Side-chain substitutions in a nanobody directed at a DUF6841 protein

The target is a DUF6841 domain-containing protein from Woeseia sp., possibly one domain of a longer chain.

Target sequence: MRLGKREILVGLVFLFGQLAHADDASAKIYEYFGVFNDKDLEQITNNIYAMPLLVGGGEGHLVWNDAESATNSLRNTYKEIESRGWKASVIDNTKTCTLSANLALVDVKFSRMNGEGKAIPPEIRTTLYVLKKTAEGWRIIAFFGHGSAHRPSC

Starting nanobody, numbered sequentially along its chain: QVQLQESGGGTVQPGGSLKLSCSAAPENSISSYNMGWFRQAPGQEREFVAGIISNGEVTYYADSVKGRFTISRDNAMNAVYLQMNSVKAEDTAVYYCAAMKYPQRLGNRDNYDYWGQGTQVTVSS

Predicted complex (target, then binder):
Amino acid sequence: MRLGKREILVGLVFLFGQLAHADDASAKIYEYFGVFNDKDLEQITNNIYAMPLLVGGGEGHLVWNDAESATNSLRNTYKEIESRGWKASVIDNTKTCTLSANLALVDVKFSRMNGEGKAIPPEIRTTLYVLKKTAEGWRIIAFFGHGSAHRPSC
Amino acid sequence: QVQLQESGGGTVQPGGSLKLSCSAAPENSISSYNMGWFRQAPGQEREFVAGIISNGEVTYYADSVKGRFTISRDNAMNAVYLQMNSVKAEDTAVYYCAAMKYPQRLGNRDNYDYWGQGTQVTVSS
């Protein structure tokens, strides 16, 4: 039996499949921080989040069931961080755990900056994002603020 | 791939002023990138000078230039600028424009993905 054409076709399929998986979840997180800095609520609720969205960290946790509740919560978030001088958030690094073709964790170390480029305390913030790949692409389905001393390992 | 081009370098007297420009071709928009200026004197490492967030709302300066240099951007012109005032002999260097693919810290050289070819600034009497 000749192994030529069938083996070449299988090899090409694997190559394309692996290229499609590279860094897609972390790229969505970098996209999110960009549109968050632009305060583009429609992009966030339509193309970054997927509902229902679980939000945790600090006291309690919430579920945002739809775009309207997420929009209202984002408006309140902007109001609060802007009252402390926020102008942009910047990423220090990410740690990505790809659990399947459609499920990933991205832990983000970042800072909130004022107009003079100084971090608003706490200087270092960490948030774990849970992402799922939908028919429309990767979406955030949960996030949890956490302490920066311990980060996920995979 | 973004190709950055610096201009405006030259010779200036101590205490004088100079304005550097950095631009990219229209098809390679830099409006979504955080941007920075770096400089390198002979035998030295490339060091951070100034940075600006894509939305234009945050600037950050090295201590050695703070109060003397101003970074700005014009997203409609696809350009970033460095206004250098009250220049000193130690400002003599090749100045590089750089762009950051991801919204990361302005002052970290390793965060910048695209670099211009550089423009020489010489401060001499």

All structures and outcomes described here come from computation, and none rests on a measurement of binding.

The first trial makes the substitution P103->R in the nanobody's CDR3. The mutant is predicted to bind the target far less avidly than the incumbent, the best design so far, which at this point is the starting one. P103 rests against Y30 and F33 on a target helix, and its backbone forms a hydrogen bond with that of the target's strand residue I91. With arginine, the complex cannot be placed reliably. A plausible inference is that a long, charged side chain is ill suited to this close, largely nonpolar site. Proline stays.

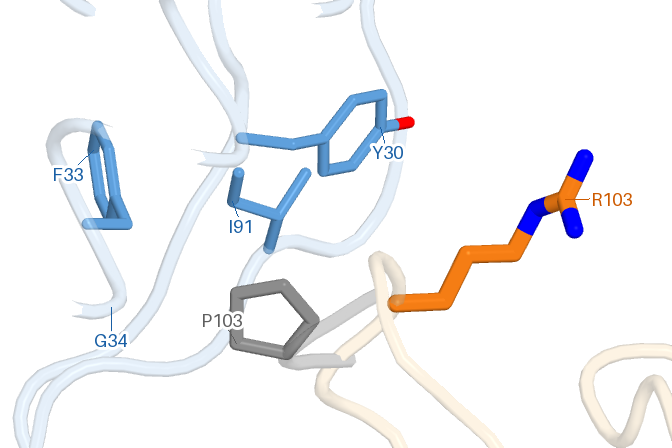
P103->R, laid onto the earlier design's pose near target Y30, F33, G34 and I91, with the old side chain gray, the new one orange and target residues blue. In every panel, a dashed line is a polar contact in that particular model; a bond that most other predictions lack is treated as absent in the text.

The next trial is Y60->F, in CDR2. The modelled interaction keeps about the strength of the incumbent's. Y60 lies against G117 in a target loop, whereas phenylalanine only grazes E116 and G117, and the binder's V58 picks up a contact with target G115. The tyrosine hydroxyl seems to contribute little, and the incumbent is unchanged.

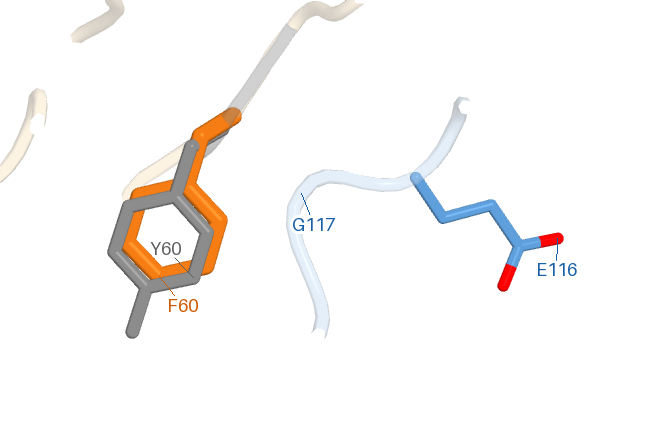
Y60->F beside target E116 and G117.

With E57->T, also in CDR2, one would expect the variant to bind about as tightly as the incumbent. E57 lies along the target's K87, while threonine forms a hydrogen bond to that residue's backbone. The binder's N55 loses its own bond to the K87 backbone and gains one to target D38, and V58 again reaches G115. The hydrogen bonds appear to be reshuffled without net profit, and threonine is not adopted.

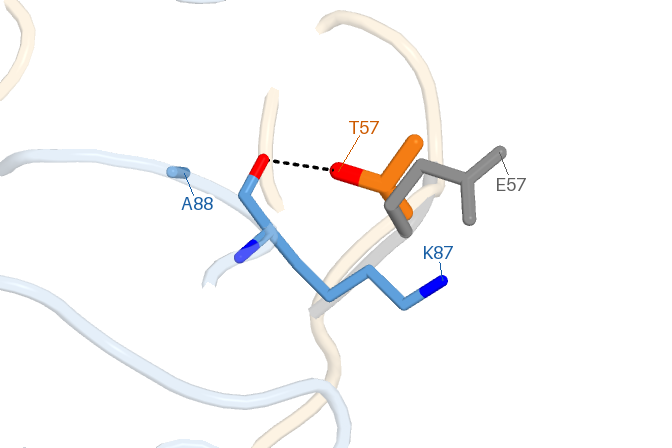
E57->T with target K87 and A88.

A further trial at this position is E57->L. The mutant should, by prediction, bind more avidly than the incumbent. Leucine lies against target K87 as glutamate did; elsewhere, V58 gains the G115 contact and the binder's Q104 loses touch with target Y30. A lysine might seem to call for an acidic partner, but E57 makes no salt bridge to it. Beneath its charged tip, lysine has a hydrocarbon stem, which leucine probably covers better than either glutamate or the shorter threonine. The L57 variant becomes the incumbent.

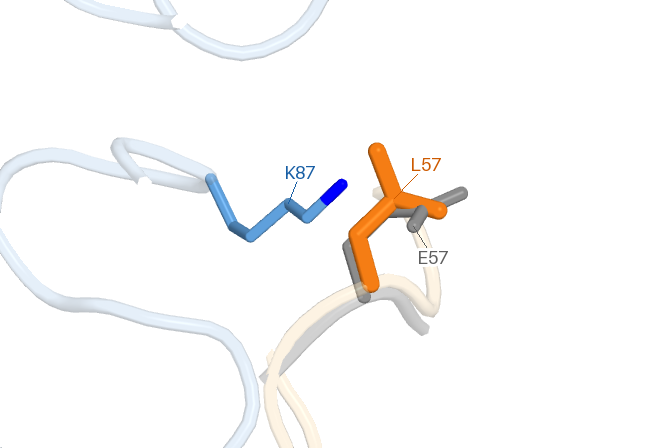
E57->L next to target K87.

The CDR3 substitution Y102->P follows. Its computed interaction loses a great deal of strength against the incumbent. Y102 sets its ring against the target's Y30, and with proline there the prediction finds no dependable binding arrangement. Proline removes the aromatic ring and also restricts the backbone immediately before another proline, so lost contact and a distorted loop are both possible causes. Tyrosine is retained.

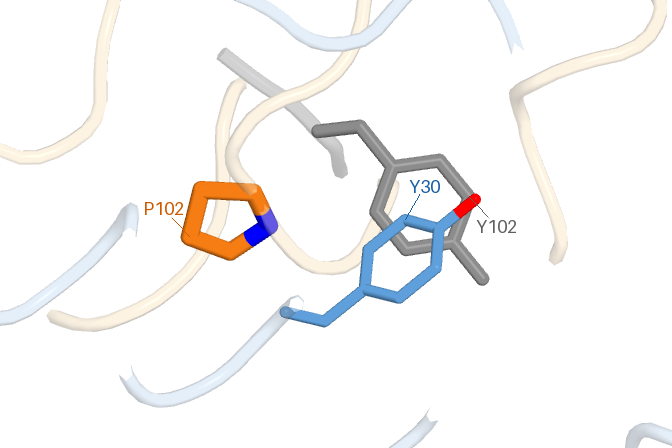
Y102->P near target Y30.

The next trial, Q104->K, is also in CDR3. One would expect this variant to bind more tightly than the incumbent. Glutamine touches the target's I91, whereas lysine lies against Y30, and the binder's Y60 loses its contact with G117. Lysine can lay its methylene chain along an aromatic ring, and its charge can interact favorably with the ring face. Either could account for the gain, though neither is established. K104 is carried forward alongside L57.

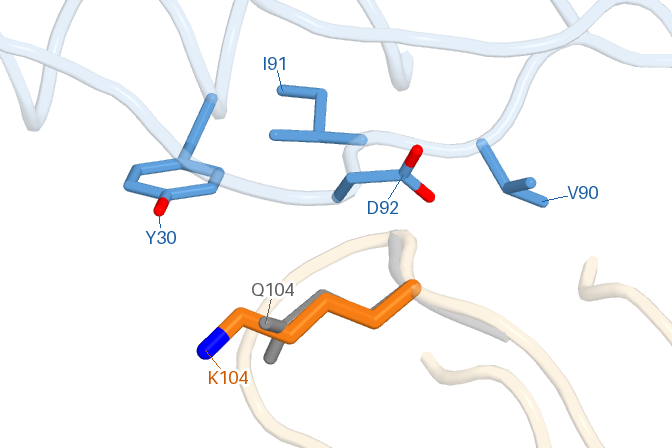
Q104->K among target Y30, V90, I91 and D92.

The trial of P103->I gives a mutant predicted to bind much as the incumbent does. Isoleucine keeps the contact with target F33 and the backbone hydrogen bond with I91, while exchanging Y30 for V90. Elsewhere in the binder, N55 switches from the K87 backbone to D38, Y60 returns to G117, and I53 leaves target A88. Taken with the arginine result, this suggests that the position needs a modest nonpolar side chain more than it needs proline's rigidity. With nothing gained, P103 remains.

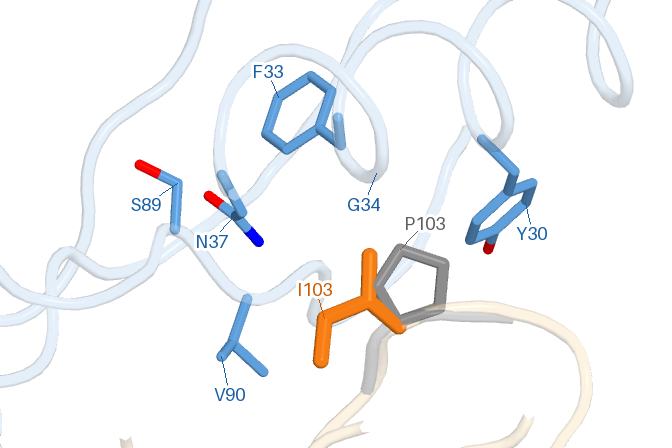
P103->I surrounded by target Y30, F33, G34, N37, S89 and V90.

Next comes L57->Y. The modelled interaction loses strength against the incumbent. Tyrosine lies against target K87 just as leucine does, and no other contact changes, so the contacts do not explain the decline. Perhaps the broad, rigid ring fits the lysine stem less well than a branched aliphatic group. Leucine is kept.

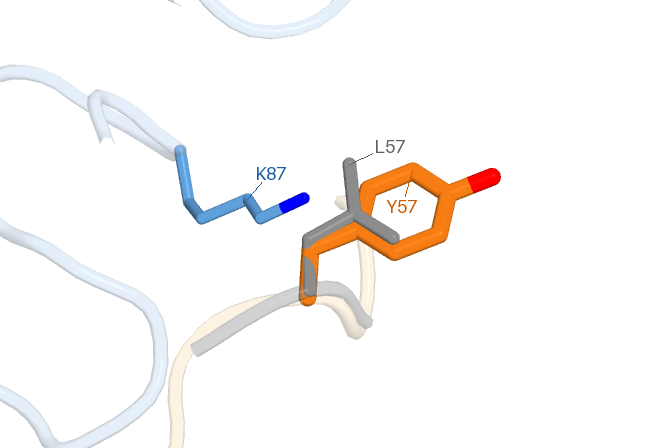
L57->Y against target K87.

The following trial combines K104->V + R105->M in CDR3. One would expect the variant to bind far more weakly than the incumbent. Before the change, K104 contacts target Y30, and R105 makes a salt bridge with D92 and a hydrogen bond to S111, both on target strands. Afterwards, no trustworthy model of the complex emerges. Valine has much less reach than lysine, methionine cannot form a salt bridge, and two positive charges disappear at once. The loss cannot be apportioned between the substitutions, and neither is kept.

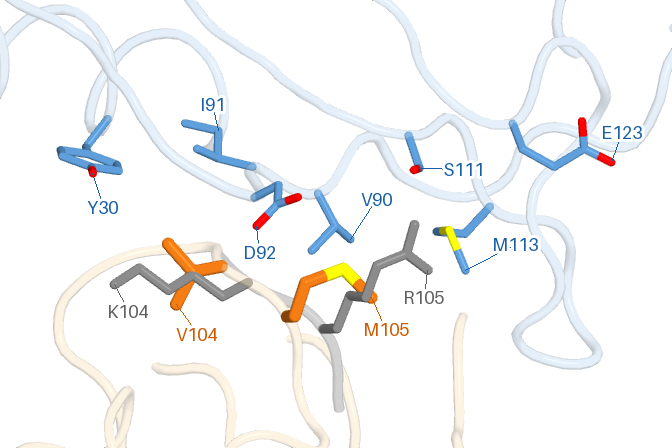
K104->V + R105->M with target Y30, V90, I91, D92, S111, M113 and E123.

In CDR2, the trial of I53->M yields a mutant that is expected to bind more avidly than the incumbent. Isoleucine touches the target's A88, while methionine reaches V90 and M113, although the binder's P103 gives up its contact with Y30. These target residues form a nonpolar patch on the strands, and a long, unbranched, flexible side chain probably extends across it more readily than one branched near the backbone. M53 joins L57 and K104 in the incumbent.

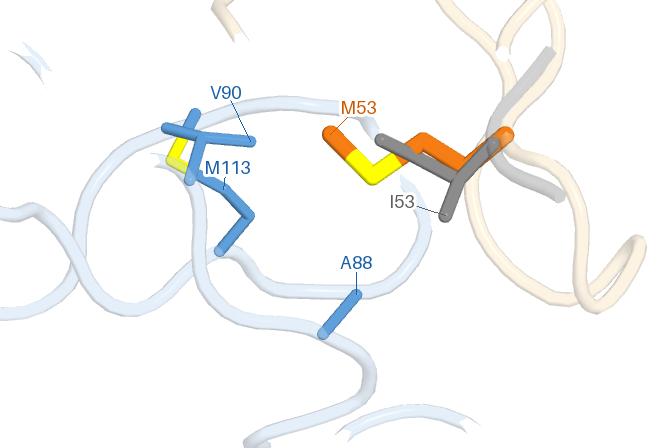
I53->M facing target A88, V90 and M113.

The next trial pairs Y60->P + R109->P, in CDR2 and CDR3 respectively. The predicted interaction gains strength over the incumbent. Y60, which touches target G117 in the incumbent, gives way to a proline that only brushes E116 and G117, and position 109 has no persistent target contact before or after. The shifts lie elsewhere: M53 and V58 both gain A88 while losing M113 and G115 respectively, and P103 gains target G34. The prolines may stiffen or reseat the loops, but the contacts offer no direct explanation, and neither substitution can be credited alone. Both are carried forward.

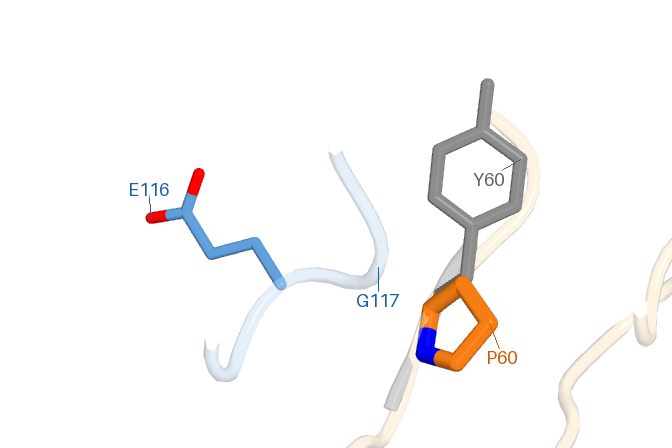
Y60->P beside target E116 and G117.

With M53->L + L57->S, both in CDR2, one would expect weaker binding than with the incumbent. Methionine covers target A88 and V90, whereas leucine makes only glancing contact with A88. Serine replaces leucine's side-chain contact with K87 by a hydrogen bond to its backbone. As with threonine at 57, N55 turns from that backbone to D38, and V58 also loses A88. Reduced nonpolar contact is the likely cause, though the share of each substitution is unknown. The incumbent stands.

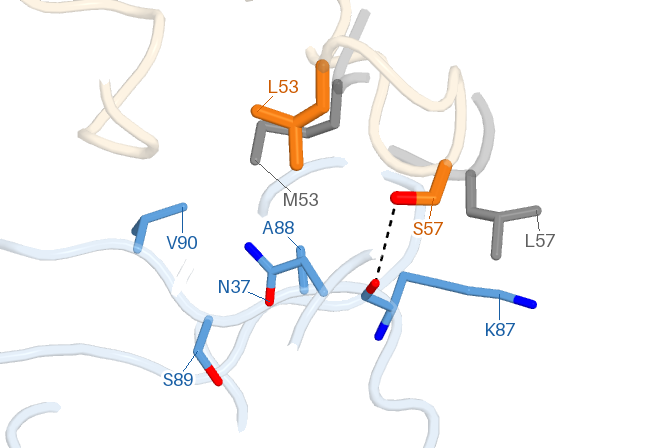
M53->L + L57->S near target N37, K87, A88, S89 and V90.

The trial of Y102->F produces a mutant that should, in the model, bind just about as the incumbent does. Phenylalanine meets target Y30 as tyrosine did, with no change in the other contacts. The hydroxyl therefore appears dispensable, but removing it brings no advantage, and Y102 stays.

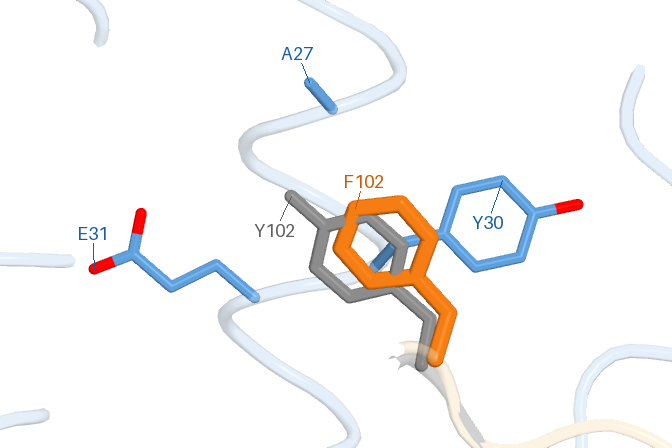
Y102->F with target A27, Y30 and E31.

With Y102->H, the computed interaction keeps roughly the strength of the incumbent's. Histidine, though smaller and more polar than tyrosine, also rests against target Y30. Three aromatic residues thus perform alike where proline does not, which suggests that a flat ring on an unconstrained backbone is enough here. The incumbent is again unchanged.

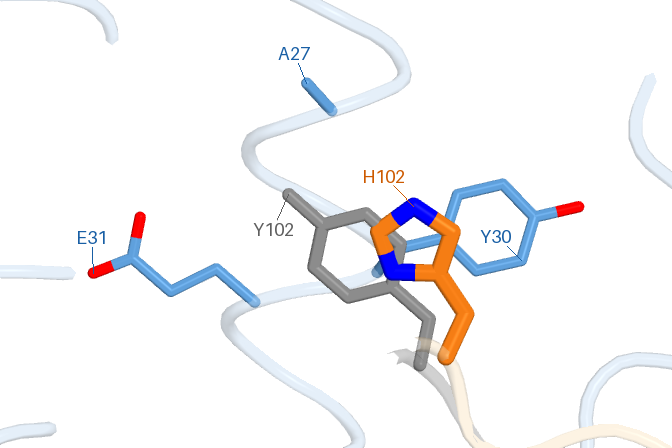
Y102->H with target A27, Y30 and E31.

The substitution R105->W gives a variant that one would expect to bind more weakly than the incumbent. Arginine lies against target V90 and M113 while making its salt bridge with D92 and its hydrogen bond to S111. Tryptophan loses both polar interactions and only skims V90, I91 and M113. Bulk is apparently no replacement for a flexible stem ending in a charged hydrogen-bond donor. This agrees with the earlier double substitution that removed R105, and arginine is retained.

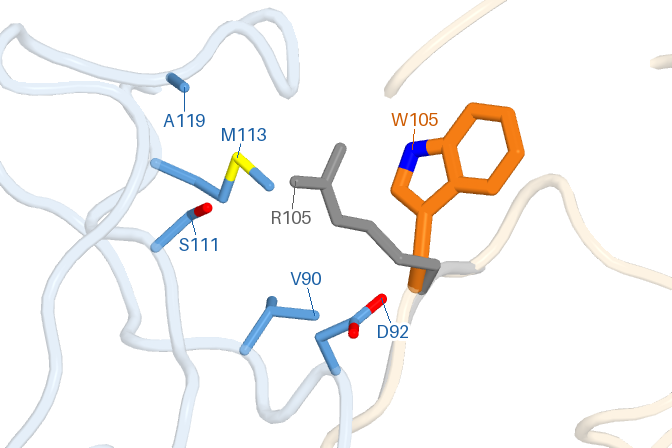
R105->W among target V90, D92, S111, M113 and A119.

The best design overall carries I53->M + E57->L + Y60->P + Q104->K + R109->P. It is predicted to bind far more tightly than the starting nanobody, and its interface is modelled with confidence.

Final sequence: QVQLQESGGGTVQPGGSLKLSCSAAPENSISSYNMGWFRQAPGQEREFVAGIMSNGLVTPYADSVKGRFTISRDNAMNAVYLQMNSVKAEDTAVYYCAAMKYPKRLGNPDNYDYWGQGTQVTVSS

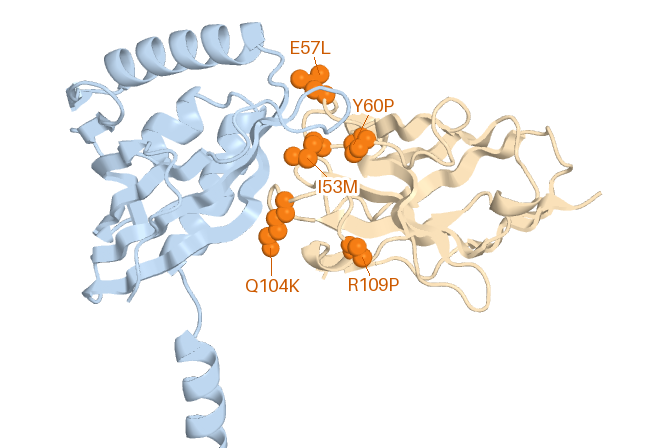
The whole final complex, with the target pale blue, the binder pale orange and the side chains that differ from the start as orange spheres.

The predictions favor a binder whose CDR3 spans the target's Y30 helix and the neighboring strands. They favor an aromatic ring at 102 and lysine at 104, both against target Y30, and proline or isoleucine at 103, beside F33 and bonded through the backbone to I91. At 105 they favor arginine, which engages target D92 and S111.

In CDR2, they favor methionine at 53 over the target's A88 and V90, and leucine at 57 along K87. The binder's N55, V58 and T59 support this region, N55 by hydrogen bonds to the backbones of target N37 and K87, V58 by contact with K87 and A88, and T59 by a backbone bond with G115. These three are untested by substitution, as is framework K66, which sits close to the like charge of target K118. Prolines at 60 and 109 are favored as a pair, and position 60 needs little direct contact.

The changes that the predictions discourage are proline at 102, arginine at 103, tyrosine at 57, tryptophan at 105, the joint loss of K104 and R105, and shortening the side chains at 53 and 57 together.